Q: The target is a STAS-like domain-containing protein from Deinococcus, possibly just one domain of it: MMMSKVYSKMDFFTLKIAEFLGTEICISQSDGEKVFKEIYSRFQRNERVNLSFANVKFLISAFLNPSLGMLYKYYTPEYLNENLKLSEIAPSQMAMVKEVLRNAKEYYNDQQKAMRDLEDAEESI

The starting binder is a nanobody, numbered sequentially rather than by an antibody scheme: DVQLQASGGGSVQAGGSLRLSCVASQNILSIEVMGWYRQVPGSQRERVALIQDADVYYAGSVEGRFTISRDNAKNSIYLQMNNLKPEDSAVYYCRAFNSRSYWGQGTQVTVSS

The two are predicted to dock like this:
Amino acid sequence: MMMSKVYSKMDFFTLKIAEFLGTEICISQSDGEKVFKEIYSRFQRNERVNLSFANVKFLISAFLNPSLGMLYKYYTPEYLNENLKLSEIAPSQMAMVKEVLRNAKEYYNDQQKAMRDLEDAEESI
Amino acid sequence: DVQLQASGGGSVQAGGSLRLSCVASQNILSIEVMGWYRQVPGSQRERVALIQDADVYYAGSVEGRFTISRDNAKNSIYLQMNNLKPEDSAVYYCRAFNSRSYWGQGTQVTVSS
Repeated sequence: MMMSKVYSKMDFFTLKIAEFLGTEICISQSDGEKVFKEIYSRFQRNERVNLSFANVKFLISAFLNPSLGMLYKYYTPEYLNENLKLSEIAPSQMAMVKEVLRNAKEYYNDQQKAMRDLEDAEESI
Repeated sequence: DVQLQASGGGSVQAGGSLRLSCVASQNILSIEVMGWYRQVPGSQRERVALIQDADVYYAGSVEGRFTISRDNAKNSIYLQMNNLKPEDSAVYYCRAFNSRSYWGQGTQVTVSS
């Protein structure tokens, strides 16, 4: 990861949401899933992603949950902080993006902790 | 859940005007986007207008003739439809978006030449 961090500074793939989807209107769950799948695929290839919100005019949590929130199901916050960059978010959209990420992080962390606690309890004898 | 009640449809001659209203339920605590869609028999619903905060979107076929607006105190959006054309005849639906999307019941708009 130290070596990856050095090379990643020079090798972020920029995924422009509006260009990728062909629309400035990000109000579809299925479009959110398309963005998730592209990010996920690149992470599986050890690539780092800069997700650009340039030209996104309409944005809802129903798009953001399956696109970004779902990443916390598969990746730790530490991994995402190092390998995912969000850019060009309009000031009016910033609060919604931050809230979705905070809620997703808390939700999946609580589930992972609960599952680890159950597994630890079952490990006796 | 968000419940939506649309009203204001009717019959009008070409060149006329109508104003649609859509009231959201008191359970709407975080509606992020609202808008209007329309459906002609045999076709899928098409997006007519959206509003999010100060941002508005209009379909090209209605731009300059239709105006979407919002009254947050009344949990309502409106669609002012001016210079109506026969091709604007459709059932109009309001729609709300947050973590899910919700449809209102339709209101018929009929424009005769």

Where do they meet?

A: The site spans target loop residues I25, I27 and K57 through I60, plus helical S61, A62, N65, S92 and M96. All structures and outcomes here are model predictions, not measurements.

In the binder's CDR1, E32 lies against target I60, S61 and M96 and hydrogen-bonds to S61, while V33 meets F58 and I60. Framework R47 rests on target I25. In CDR2, L50 and Y57 cover target I25 and F58, and Q52 touches F58 and hydrogen-bonds to the L59 backbone. In CDR3, F97 contacts target I27 and I60, the backbones of N98 and S99 hydrogen-bond to target S61, and N98 also pairs with the A62 backbone.

Q: What does D55H+V56R do in the binder's CDR2?

A: Predicted binding is improved, making this the working design. D55 only grazes target K57 and F58, whereas H55 settles against both. Position 56 stays at the fringe of target F58, and binder N98 loses its hydrogen bond to target S61. The ring's fuller contact may explain the gain, though the two changes arrive together.

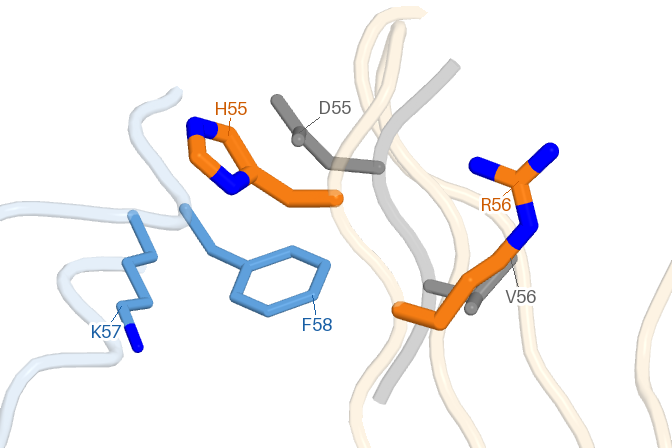
D55H+V56R beside target K57 and F58, with old side chains gray, new ones orange and target residues blue. Dashes in these pictures mark polar contacts in a single prediction; a bond that most other predictions lack is treated as absent in the text.

Q: What about V33A in CDR1?

A: The calculation favors it, and it joins the working design. Valine presses against target F58 and I60, while alanine just brushes I60. Less contact does not itself explain a gain, but the smaller side chain may relieve crowding.

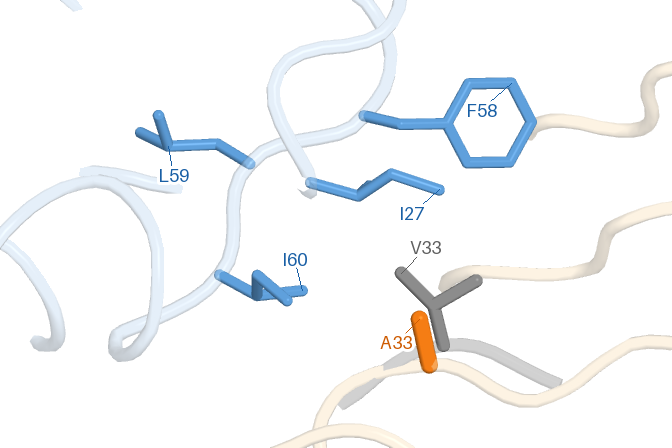
V33A with target I27, F58, L59 and I60.

Q: And R56A+N98D+S99D?

A: Predicted binding is sharply reduced. None of the three positions keeps a steady contact, and the backbone bond from binder 98 to target A62 disappears. Binder E32 leaves target M96, and L50 leaves I25 and I27. Although binder A33 gains contact with target F58 and H55 bonds to the K57 backbone, the pattern suggests a less favorable seating overall.

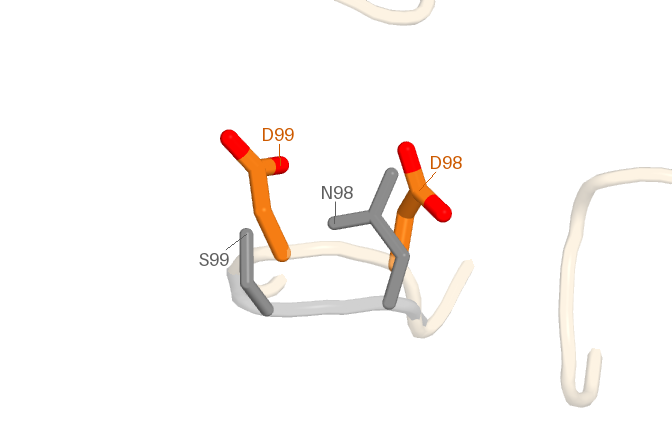
N98D+S99D, with the old binder laid onto the new pose and no target residue near enough to draw.

Q: How does Q52L+H55D fare?

A: It is strongly disfavored, and the model cannot place the binder reliably. Leucine lacks the amide with which Q52 can hydrogen-bond to the target L59 backbone, and aspartate removes the ring against target K57 and F58. Either loss could matter.

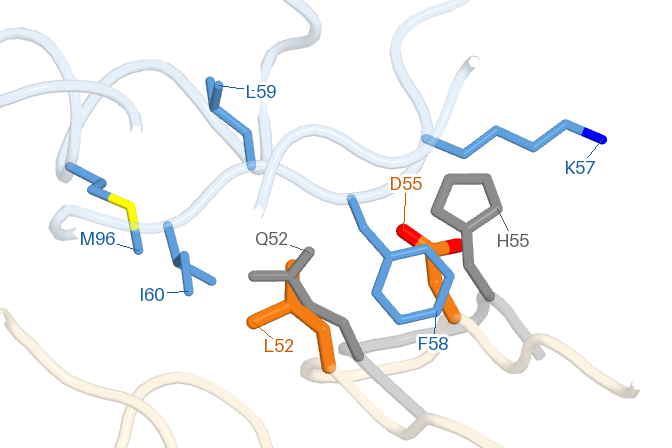
Q52L+H55D with target K57, F58, L59, I60 and M96.

Q: What happens with Y57D+F97L+S99D?

A: Predicted binding is improved, and all three changes are carried forward. Binder D57 still meets target I25 and F58, L97 still meets I27 and I60, and D99 remains at the edge of S61, A62 and N65. Binder L50 loses target I25. These contacts do not explain the gain, but evidently neither aromatic ring is essential.

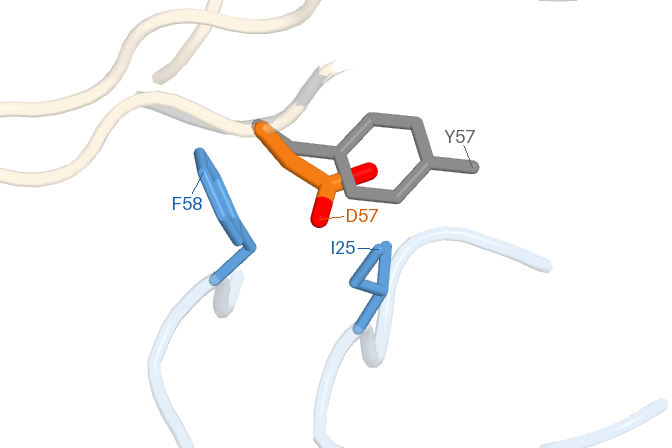
Y57D beside target I25 and F58.

Q: What comes of L50G+D53Q in CDR2?

A: The calculation strongly disfavors the pair. Leucine lies against target I27 and F58, whereas glycine hardly reaches F58. Q53 turns a faint contact with target S92 into a hydrogen bond, which probably cannot repay the lost hydrophobic packing.

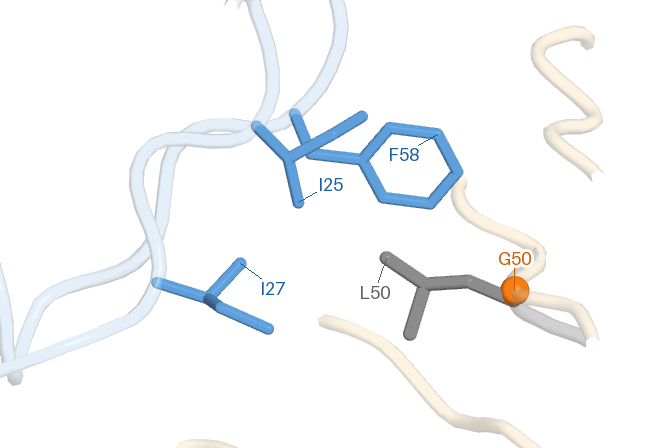
L50G with target I25, I27 and F58.

Q: And L50N+R95A?

A: Predicted binding is greatly reduced, with no dependable placement. Asparagine is near leucine in size but polar, a likely mismatch for target I27 and F58. The CDR3 residue R95 only skims target I27, though its removal may also contribute.

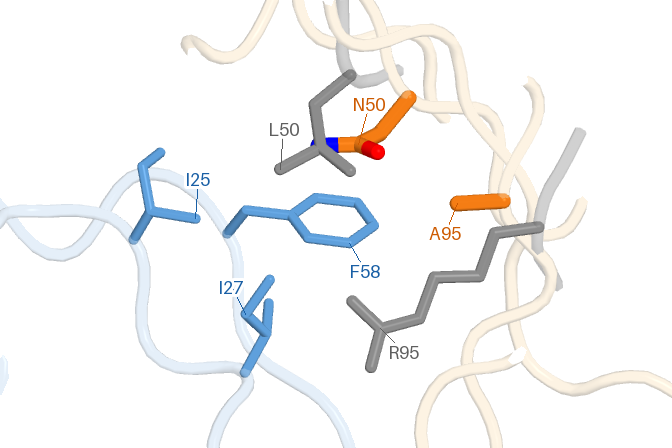
L50N+R95A with target I25, I27 and F58.

Q: How about L97Y+D99M in CDR3?

A: This variant is disfavored. Tyrosine meets target I27 and I60 as leucine does, and methionine stays peripheral like aspartate. Binder N98, however, trades its backbone bond with target A62 for one to S61, so the larger side chains may be nudging the loop.

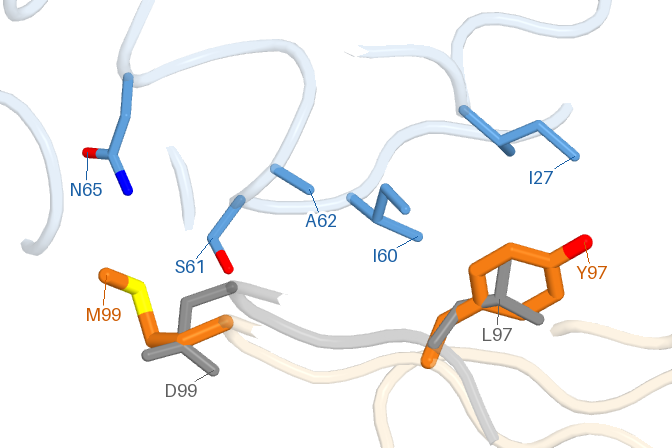
L97Y+D99M with target I27, I60, S61, A62 and N65.

Q: What does E32R+R56L+D99K give?

A: Predicted binding is reduced by a wide margin, and the binder's position becomes uncertain. In the working design, E32 hydrogen-bonds to target S61, including its backbone, while positions 56 and 99 make only glancing contacts. Arginine cannot accept hydrogen bonds as a carboxylate does, making E32R the likeliest cause, though it is not isolated.

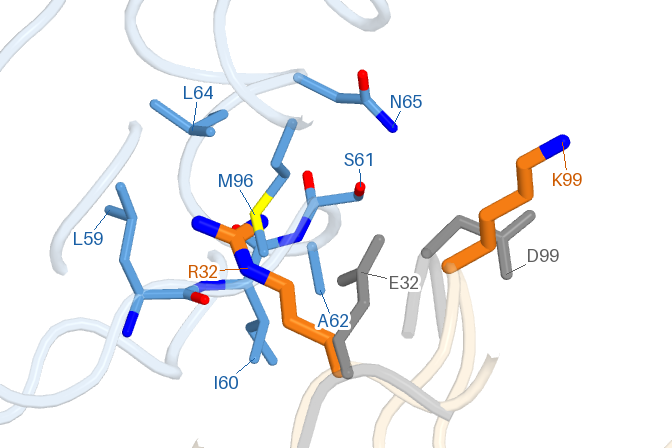
E32R+D99K laid onto the earlier design's pose, with target L59, I60, S61, A62, L64, N65 and M96.

Q: And H55D+L97Y+R100G?

A: The calculation disfavors it. D55 keeps target K57 and F58, Y97 keeps I27 and I60, and CDR3 position 100 stays marginal to target A62. Binder R56 even gains a backbone hydrogen bond to target K57. The contacts leave the loss unexplained, although H55D and L97Y each appear in an earlier disfavored variant.

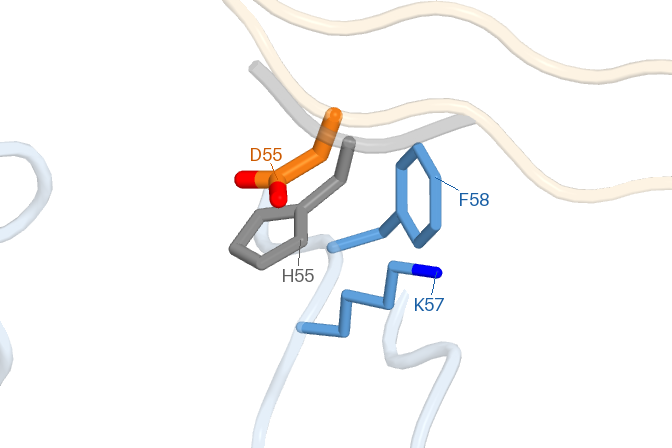
H55D beside target K57 and F58.

Q: What is the result of Q52F+N98G+D99K?

A: Predicted binding is heavily reduced, and no trustworthy arrangement emerges. Phenylalanine cannot reproduce a side-chain hydrogen bond to target L59. Glycine may loosen the backbone that pairs with target A62, and lysine reverses the charge at the interface's edge. Their shares cannot be separated.

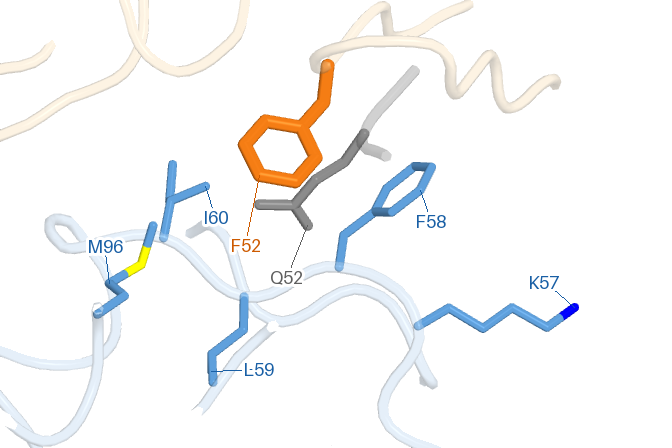
Q52F with target K57, F58, L59, I60 and M96.

Q: What about L50F alone?

A: It is strongly disfavored. Phenylalanine contacts target I27 and F58 just as leucine does, so the partners alone give no reason. Hydrophobicity is apparently not enough, and a broad, rigid ring may fit this space worse than a branched chain.

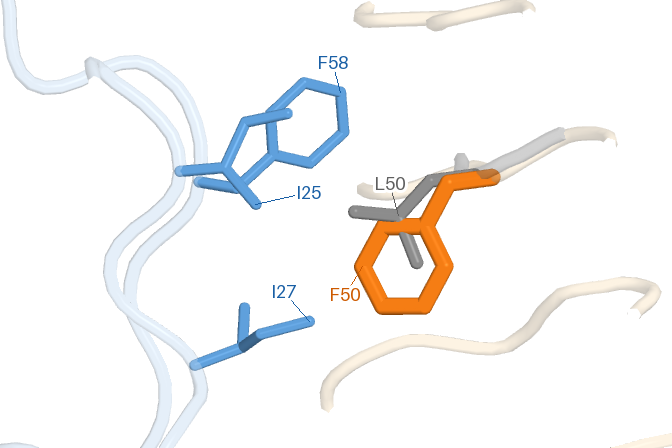
L50F with target I25, I27 and F58.

Q: And H55W alone?

A: Predicted binding is reduced. Tryptophan retains histidine's contacts with target K57 and F58 but finds no new partner. This spot may suit a compact, polar ring better than a bulky one.

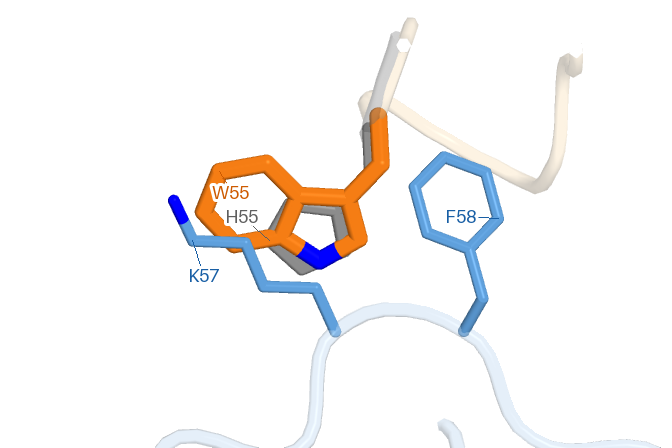
H55W beside target K57 and F58.

Q: How does D53T+R56L do?

A: The pair is disfavored by the calculation. Threonine gives up aspartate's faint contact with target S92, and leucine skims F58 as arginine does. Such small differences explain little, though both changes remove a charge from CDR2, which might affect the loop's shape or solvation.

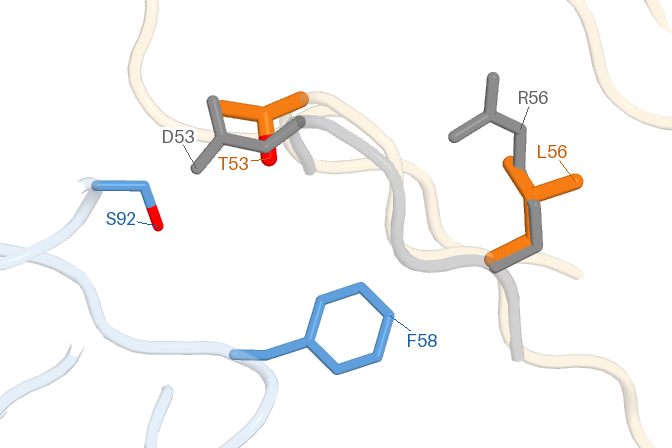
D53T+R56L with target F58 and S92.

Q: What follows from L50Y+R100S?

A: Predicted binding is sharply reduced, and the model finds no convincing fit. R100 makes only slight contact with target A62, whereas L50 sits against I27 and F58. Given the result for L50F, another ring at this position is the more plausible cause.

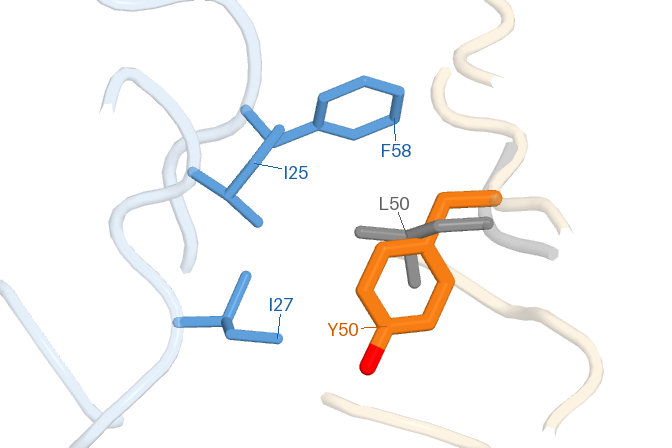
L50Y with target I25, I27 and F58.

Q: And E32K+Q52F?

A: The calculation strongly disfavors this variant and cannot settle on a binding geometry. The changes replace the side chains that hydrogen-bond to target S61 and L59. Lysine offers no acceptor and phenylalanine no polar group, so both links are probably lost.

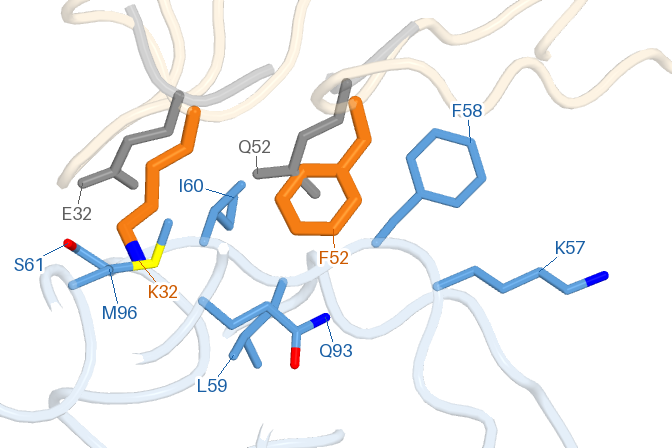
E32K+Q52F laid onto the earlier design's pose, with target K57, F58, L59, I60, S61, Q93 and M96.

Q: What does D57E do?

A: Predicted binding is essentially unchanged, so the working design keeps D57. Glutamate has the same charge and touches the same target residues, I25 and F58. The position seems to tolerate the extra length without profiting from it.

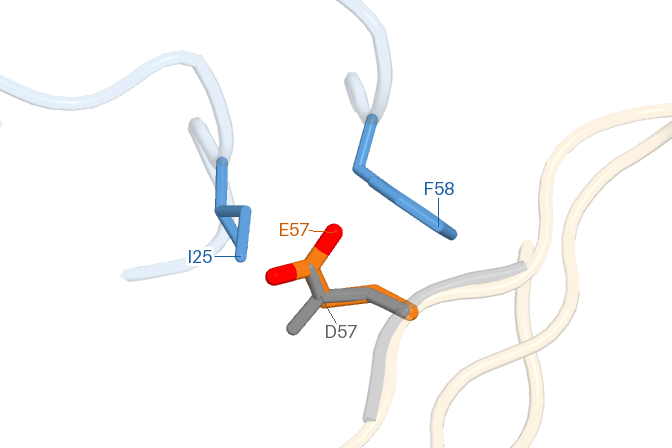
D57E beside target I25 and F58.

Q: How about E32L+D53L+D99N?

A: It is heavily disfavored, leaving the binder without a reliable placement. Positions 53 and 99 are peripheral in the working design, while E32 is closely engaged. Leucine might suit target I60 and M96 but cannot hydrogen-bond to S61, which suggests that position 32 needs more than packing.

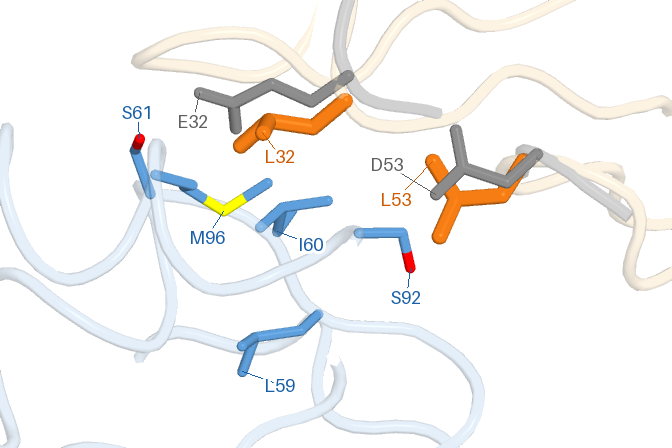
E32L+D53L laid onto the earlier design's pose, with target L59, I60, S61, S92 and M96.

Q: Which design comes out best overall?

A: The one carrying V33A+D55H+V56R+Y57D+F97L+S99D. Its predicted binding is greatly improved over the start, and its interface is modelled with confidence.

Its sequence is: DVQLQASGGGSVQAGGSLRLSCVASQNILSIEAMGWYRQVPGSQRERVALIQDAHRDYAGSVEGRFTISRDNAKNSIYLQMNNLKPEDSAVYYCRALNDRSYWGQGTQVTVSS

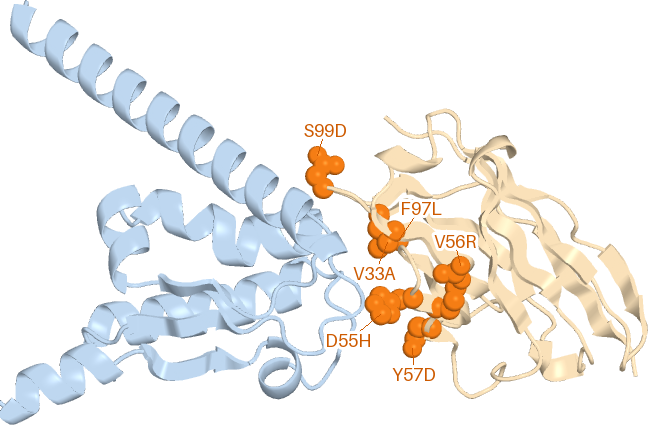
The whole final complex, with the target pale blue, the binder pale orange and side chains that differ from the start as orange spheres.

Q: What does this target want from a binder?

A: The predictions favor modestly sized side chains over the hydrophobic patch of target I25, I27, F58 and I60. Binder L50 covers I27 and F58, L97 covers I27 and I60, and R47 lies along I25 and I27. Alanine is preferred to valine at binder 33, histidine to tryptophan at 55, and either aspartate or glutamate serves at 57.

They also favor keeping the hydrogen bonds beside that patch: binder E32 to target S61, Q52 to the L59 backbone, and the N98 backbone to A62. Every variant replacing one of these binder residues is strongly disfavored, though always alongside other changes.

The calculation argues against basic or hydrophobic replacements at binder 32, hydrophobic ones at 52, tyrosine at 97, and glycine, asparagine or aromatic rings at 50. Of these, only phenylalanine at 50 is tested alone. Across the variants, fit appears to matter more than added bulk.